The target was a DUF3806 domain-containing protein from an Acidobacteriota bacterium.

Target sequence: MNQLKAIEENAELVINGVGRMCGVQLDYDEKSVEWLDGYIKRNRKDFDEKTVEKMTNILGSFLGECIRRNFGGEWKISENGFGIIFDSKNAVYPFAKTEKHLRNGSEDSIVGLYKMIPVVFNK

Starting nanobody, numbered sequentially along the chain: QVQLQESGGGLVQAGGSLRLSCAASGNTSNVGAMGWYRQAPGKEREFVAGIFLITTNYADSVKGRFTISRDNAKNTVYLQMNSLKPEDTAVYYCAAYDSSSRRLYWGQGTQVTVSS

Computed backbone of the complex, before any changes:
């Protein structure tokens, strides 16, 4: 299974699994990134290391797909890691950002990253 | 490819308790989330409780009264329902999301009736 297929499956798990098991409708949009930001805030302190690792993969895939679908860019490996590359100067790293939010809290907010992209990258 | 079987429903007086079970069978290795919905006559199916990894979530109407739990060894999810009210009367459905097929599976439902 290639990495892009795994990302798609994880992103759909957020929408159709996490959303449904929280009684909410999610889609690939800013409102759903905001909801997920709150989900992390409410739950992250209960997560052990293995849960953080799994949540990083699942929620980071969703965040990255929201970014790619709404602002463009491509999933690529760069010298700074695996992320969404817009051009030679503009890239984001949704997995790293998601992990920081899970570990550090709201100072590393995923919705903060999402909202900055159109402003900083002129999208 | 995933089959769900609910059990534990029945008739109970207001203030009473019931424990529902949902056993999952078939190809369950990629079931990423499970939960409970309910449908009263003439109403839409509504979310009750869900579990994803170690997180649990509840509809506001059942918080503090219902508890969802999971036995991974048995591939079974439970709904402990306490302090039952007549408005909890509904058919309760187990739901499971399978990541590999991207399908939501439903059980046949189990009737819960709460009398005054």

All structures, and every gain, loss or neutral effect described here, were estimated by computation rather than measured.

The first step, Tyr97Leu/Arg102Tyr, came out far behind the starting design in the prediction. In the binder's CDR3, Tyr97 had lain against the target's Leu13, Asn16 and Gly17, while Arg102 had formed a salt bridge with Glu8 and touched Glu12. The variant could not be placed reliably on the target. Losing either the broad ring or the positive charge might have been responsible.

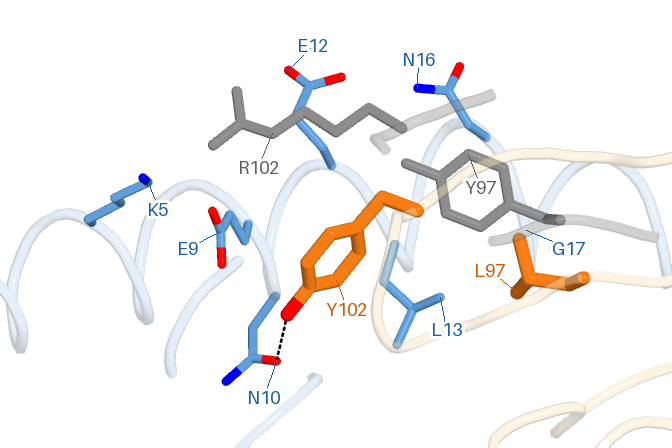
Tyr97Leu/Arg102Tyr near the target's Glu12, Leu13, Asn16 and Gly17, with old side chains in gray, new ones in orange and target residues in blue. Throughout, dashed lines are the polar contacts of just the one model drawn; the text follows the consensus of the predictions, so the two can differ.

Thr56Pro was computed to be unfavorable. Neither side chain at this CDR2 position kept a steady hold on the target, but the neighboring Thr55 lost its contact with the target's Phe47. Proline restricts the backbone and may have shifted the loop.

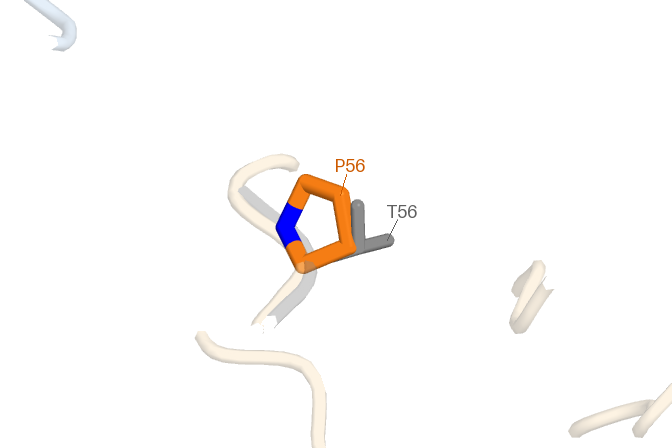
Thr56Pro, with no target residue close enough to be drawn.

Leu53Asp/Ser99Asp fell far behind in the prediction and yielded no dependable complex. Leu53 in CDR2 had rested on the target's Lys54 and Met55, and Ser99 in CDR3 had only grazed Glu9 and Leu13. One aspartate replaced a nonpolar contact and the other put negative charge near a glutamate, so either could have been costly.

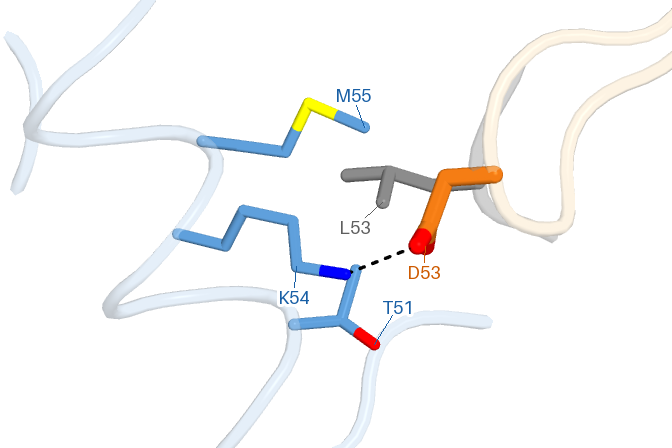
Leu53Asp beside the target's Thr51, Lys54 and Met55.

Gly50Leu came out ahead in the prediction and became the baseline. The CDR2 glycine had hardly reached the target's Met21, whereas leucine packed against Val18, Met21 and Cys22, probably filling a nonpolar gap. Nearby, the binder's framework Tyr37 moved its hydrogen bond from the backbone of Arg20 to that of Met21 and also leaned on Met21, while the binder's Phe52 reached Tyr39. Contacts from the binder's Ala33 to Met21 and from its Phe47 to Gly23 fell away.

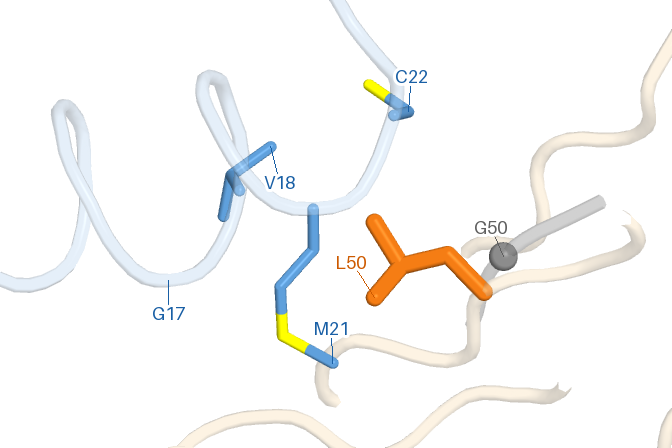
Gly50Leu among the target's Gly17, Val18, Met21 and Cys22.

Ser99Arg was computed to be unfavorable against this new baseline. Where serine had made only glancing contact, arginine hydrogen-bonded to the target's Asn10 and lay against Leu13. These added interactions did not explain the setback.

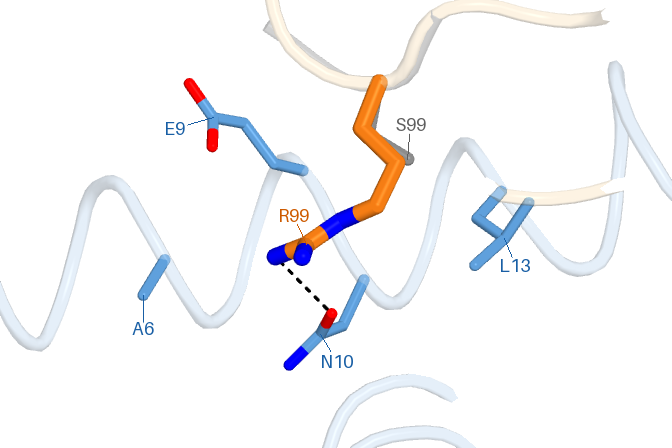
Ser99Arg near the target's Ala6, Glu9, Asn10 and Leu13.

Ala33Val came out about level in the prediction and was not kept. The CDR1 alanine had skimmed the target's Leu13, Gly17 and Met21. Valine fitted against Gly17, Val18 and Met21, but the binder's Leu50 lost Val18, suggesting that the two side chains competed for the same surface.

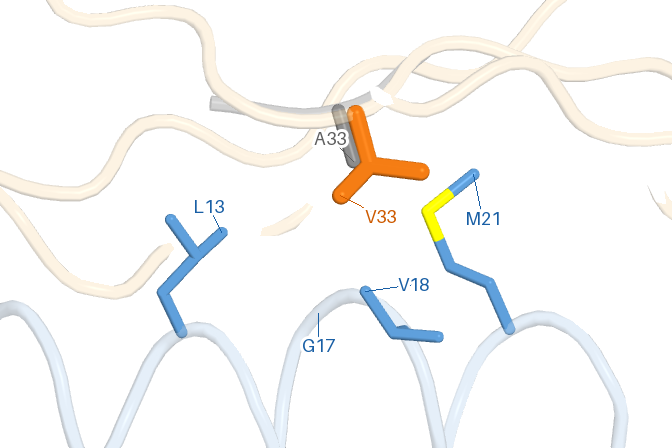
Ala33Val facing the target's Leu13, Gly17, Val18 and Met21.

The next step, Tyr97Phe/Ser99Asp, was computed to be strongly unfavorable, with no trustworthy binding pose. It removed the hydroxyl from the ring covering the target's Leu13, Asn16 and Gly17, and again set an aspartate near Glu9. Ser99Asp had now appeared in two heavy losses, which made charge repulsion a reasonable suspicion, although it had not been tested alone.

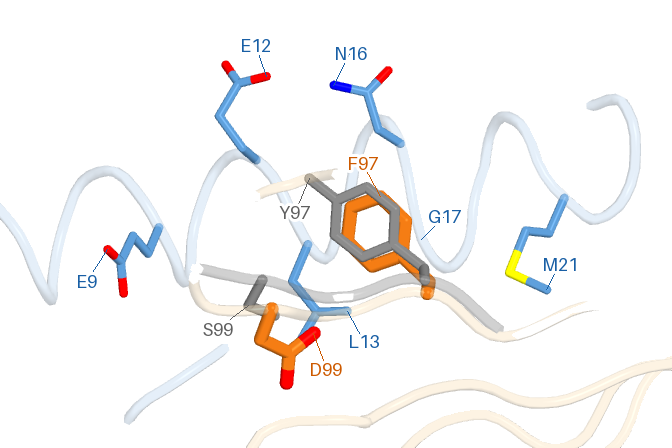
Tyr97Phe/Ser99Asp laid onto the earlier design's pose, near the target's Glu9, Leu13, Asn16 and Gly17.

Gly35Met/Leu53Asn also came out far behind in the prediction, and its position on the target was uncertain. Gly35 in CDR1 had just brushed the target's Met21, where a long methionine may have lacked room. Asparagine at binder position 53 offered a polar amide in place of the leucine against Lys54 and Met55. The two effects could not be separated.

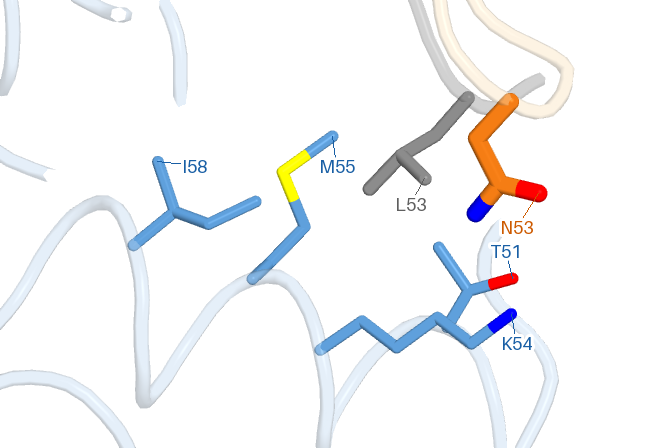
Leu53Asn laid onto the earlier design's pose, beside the target's Thr51, Lys54, Met55 and Ile58.

Ser99Lys was computed to be favorable and joined Leu50 in the baseline. Lysine replaced serine's faint contacts with a hydrogen bond to the target's Asn10 and packing against Leu13, while the binder's Ile54 lost touch with Asp46. Arginine had made the same two contacts and lost ground, so neither those contacts nor positive charge alone accounted for the gain. Lysine's smaller tip may simply have fitted better.

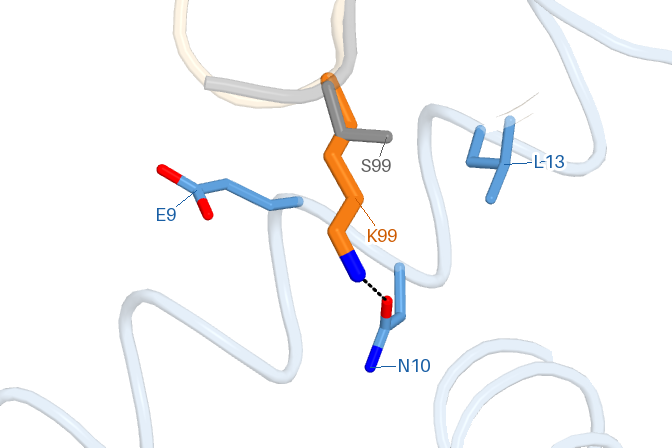
Ser99Lys beside the target's Glu9, Asn10 and Leu13.

With Leu50Tyr/Leu53Ile, the design dropped far behind in the prediction. Tyrosine at 50 kept the target's Val18 and Cys22 but lost Met21, as did the binder's framework Phe47. Isoleucine at 53 kept Met55 and traded Lys54 for Ile58. Poorer enclosure of Met21 was a plausible cause, though the reshaped contact at 53 could also have contributed.

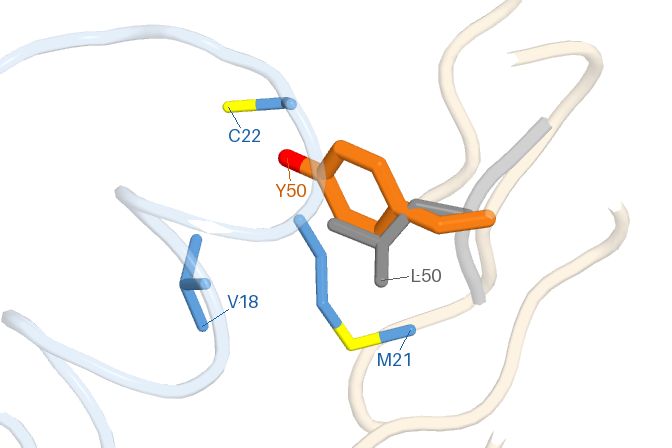
Leu50Tyr against the target's Val18, Met21 and Cys22.

Gly32Tyr/Thr55Val came out ahead in the prediction, and both mutations were carried forward. In CDR1, Gly32 had scarcely met the target's Leu13, while tyrosine spanned Leu13 and Ile58. In CDR2, valine gave up threonine's hydrogen bond to the target's Tyr39 but still nestled against Tyr39, Asn43 and Phe47. The binder's Lys99 also gained packing with Glu9 and Asn10. Broader nonpolar coverage may have driven the gain, but neither mutation could be credited individually.

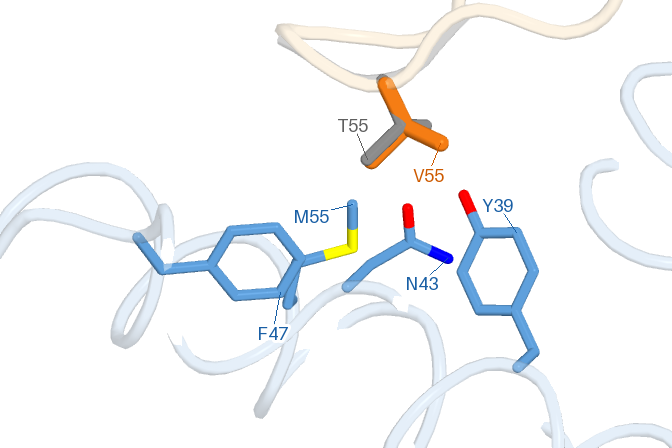
Thr55Val among the target's Tyr39, Asn43, Phe47 and Met55.

Ile54Phe/Tyr97Leu was computed to be highly unfavorable and gave no credible pose. Ile54 in CDR2 had sat against the target's Asp46, Phe47 and Thr51, where a phenyl ring may have been too bulky. Leucine at binder position 97 again removed the flat ring from Leu13, Asn16 and Gly17, leaving two possible causes.

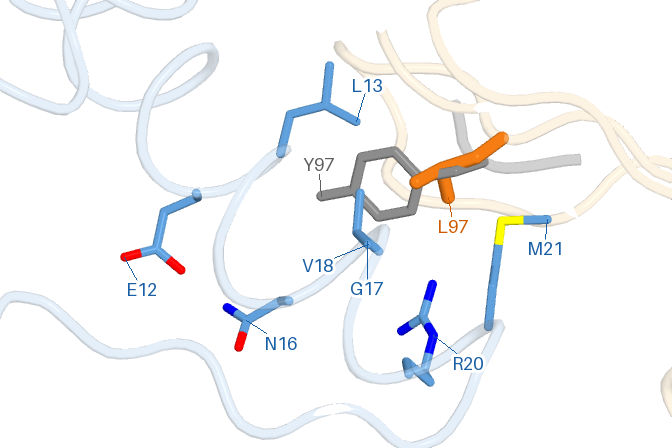
Tyr97Leu near the target's Leu13, Asn16, Gly17 and Met21.

In the prediction, Ala96Leu/Leu104Trp came out far behind. In CDR3, Ala96 had lightly touched the target's Met21 and Leu104 had packed against it. The new Leu96 found no stable partner, while Trp104 lay on Arg20 and hydrogen-bonded to the backbone of Asn16. The binder's Tyr37 and Phe47 both lost Met21, which instead met its Phe52, Val55 and Asn57. The added bulk appeared to have displaced the binder from its seat around that methionine.

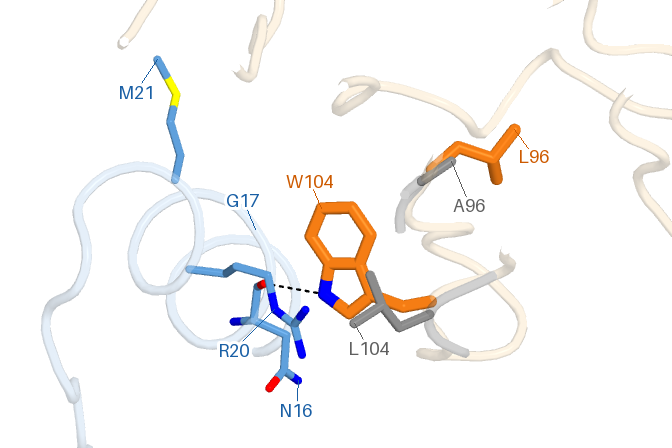
Ala96Leu/Leu104Trp near the target's Asn16, Gly17, Arg20 and Met21.

Tyr97Pro was computed to be strongly unfavorable. Proline retained the target's Leu13, Asn16 and Gly17 and added Met21, but the rest of CDR3 rearranged. The backbone of the binder's Ser101 hydrogen-bonded to Asn16, and Arg102 gained a salt bridge with Glu12 and a contact with Ile15. Meanwhile, Lys99 lost both Asn10 and Leu13. This single mutation suggested that position 97 helped set the loop's shape as well as covering the target helix.

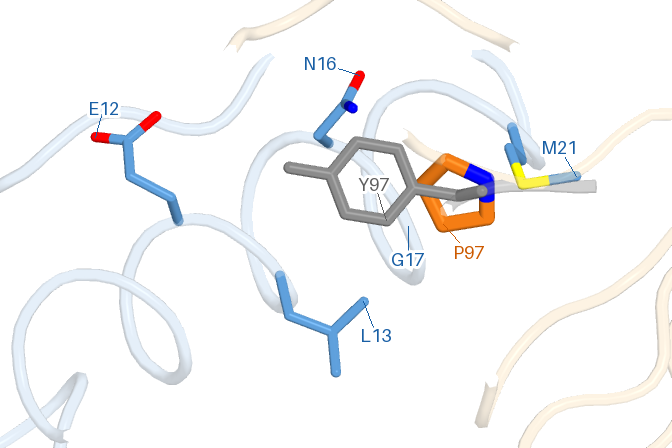
Tyr97Pro against the target's Leu13, Asn16, Gly17 and Met21.

Ser100Met was computed to be roughly neutral, so the baseline kept serine. Both side chains at this CDR3 position only skirted the target's Glu9, and the longer one apparently found nothing further to engage.

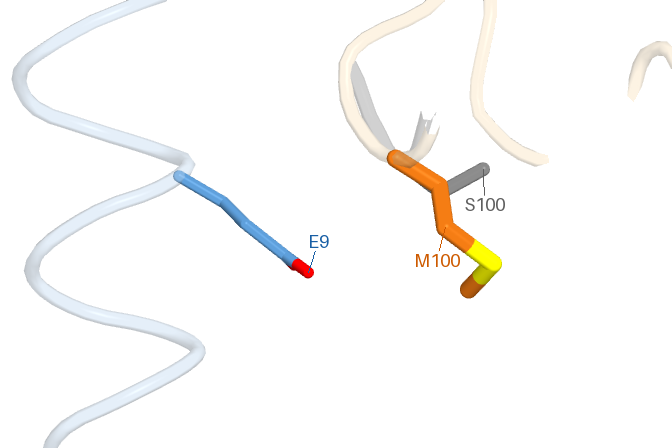
Ser100Met near the target's Glu9.

Tyr32Phe left the design far behind in the prediction, without a reliable pose. The binder's Tyr32 had bridged the target's Leu13 and Ile58, and phenylalanine lacked only its hydroxyl. No hydrogen bond to the target had been seen for that group, and earlier designs had docked with glycine here, so the contacts left the size of this loss unexplained.

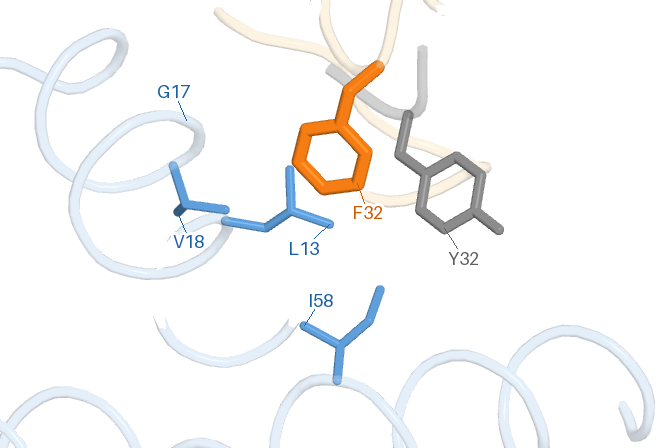
Tyr32Phe near the target's Leu13, Gly17, Val18 and Ile58.

Phe52Asp was computed to be very unfavorable, and no convincing complex formed. Phe52 in CDR2 had touched the target's Leu13, Val18, Met55 and Ile58, linking nonpolar side chains from two helices. A short, charged aspartate would probably have left that pocket unfilled and been costly to bury.

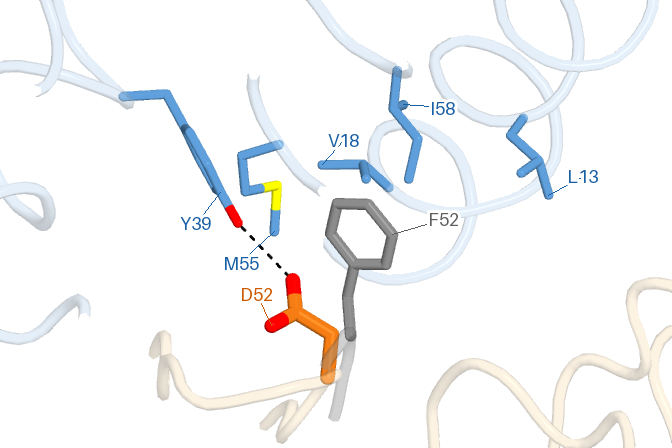
Phe52Asp among the target's Leu13, Val18, Tyr39, Met55 and Ile58.

Tyr97Trp/Leu104Val came out far behind in the prediction, again with no well-defined pose. It enlarged the ring over the target's Leu13, Asn16 and Gly17 while shortening the side chain against Met21. Crowding at the first site or a gap at the second could have been responsible.

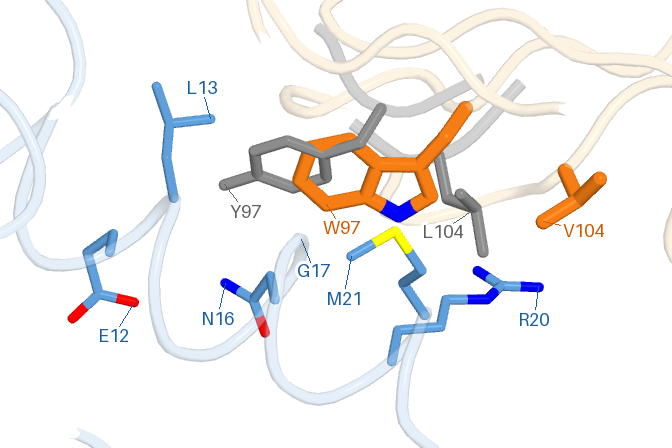
Tyr97Trp/Leu104Val near the target's Leu13, Asn16, Gly17, Arg20 and Met21.

Leu53Tyr was computed to be unfavorable. Tyrosine preserved leucine's contacts with the target's Lys54 and Met55 and added Thr51, so lost contacts did not explain the result. The site may have preferred leucine's particular shape, which would also fit the losses of the paired variants at this position.

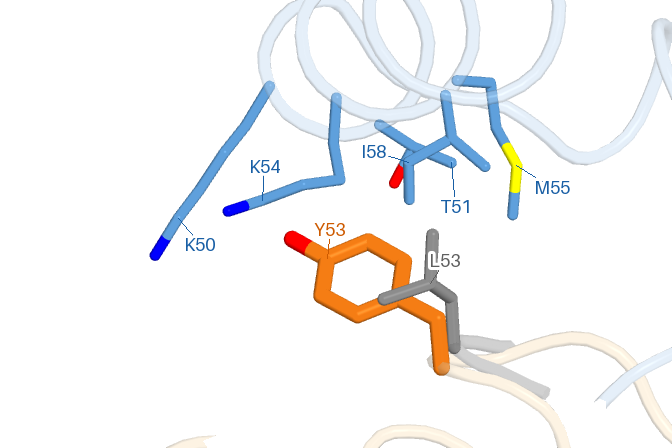
Leu53Tyr beside the target's Thr51, Lys54, Met55 and Ile58.

The best design overall carried Gly32Tyr/Gly50Leu/Thr55Val/Ser99Lys. It came out far ahead of the starting nanobody in the prediction, with a confidently modelled interface.

Final sequence: QVQLQESGGGLVQAGGSLRLSCAASGNTSNVYAMGWYRQAPGKEREFVALIFLIVTNYADSVKGRFTISRDNAKNTVYLQMNSLKPEDTAVYYCAAYDKSSRRLYWGQGTQVTVSS

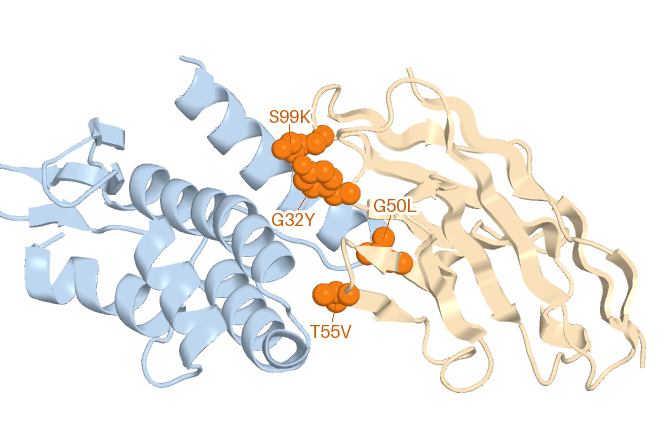
The whole final complex, with the target in pale blue, the binder in pale orange and the side chains that differ from the start as orange spheres.

The predictions favored a closely fitted, mostly nonpolar cover over the target's helices. The binder's Phe52 occupied the pocket of Leu13, Val18, Met55 and Ile58, with Tyr32 alongside it, where phenylalanine was no substitute. The binder's Leu50, Leu104, Phe47 and Tyr37 enclosed the target's Met21, and Tyr37 also hydrogen-bonded to its backbone. Along CDR2, the preferred side chains were aliphatic: Leu53 against the target's Lys54 and Met55, Ile54 against Asp46, Phe47 and Thr51, and Val55 against Tyr39, Asn43 and Phe47.

In CDR3, the predictions favored Tyr97 over the target's Leu13, Asn16 and Gly17. Every variant that replaced it fell far behind, although only proline was tested alone. The acidic edge was met by positive charge, with Arg102 paired to the target's Glu8 and lysine, but not arginine, favored at 99 beside Glu9 and Asn10.

The predictions argued against aspartate at binder position 52, proline at 56 or 97 and tyrosine at 53. Less directly, since the evidence came from paired mutations, they disfavored aspartate at 99, polar residues at 53 and further bulk around the target's Met21. Larger side chains at binder positions 33 and 100 offered no predicted benefit.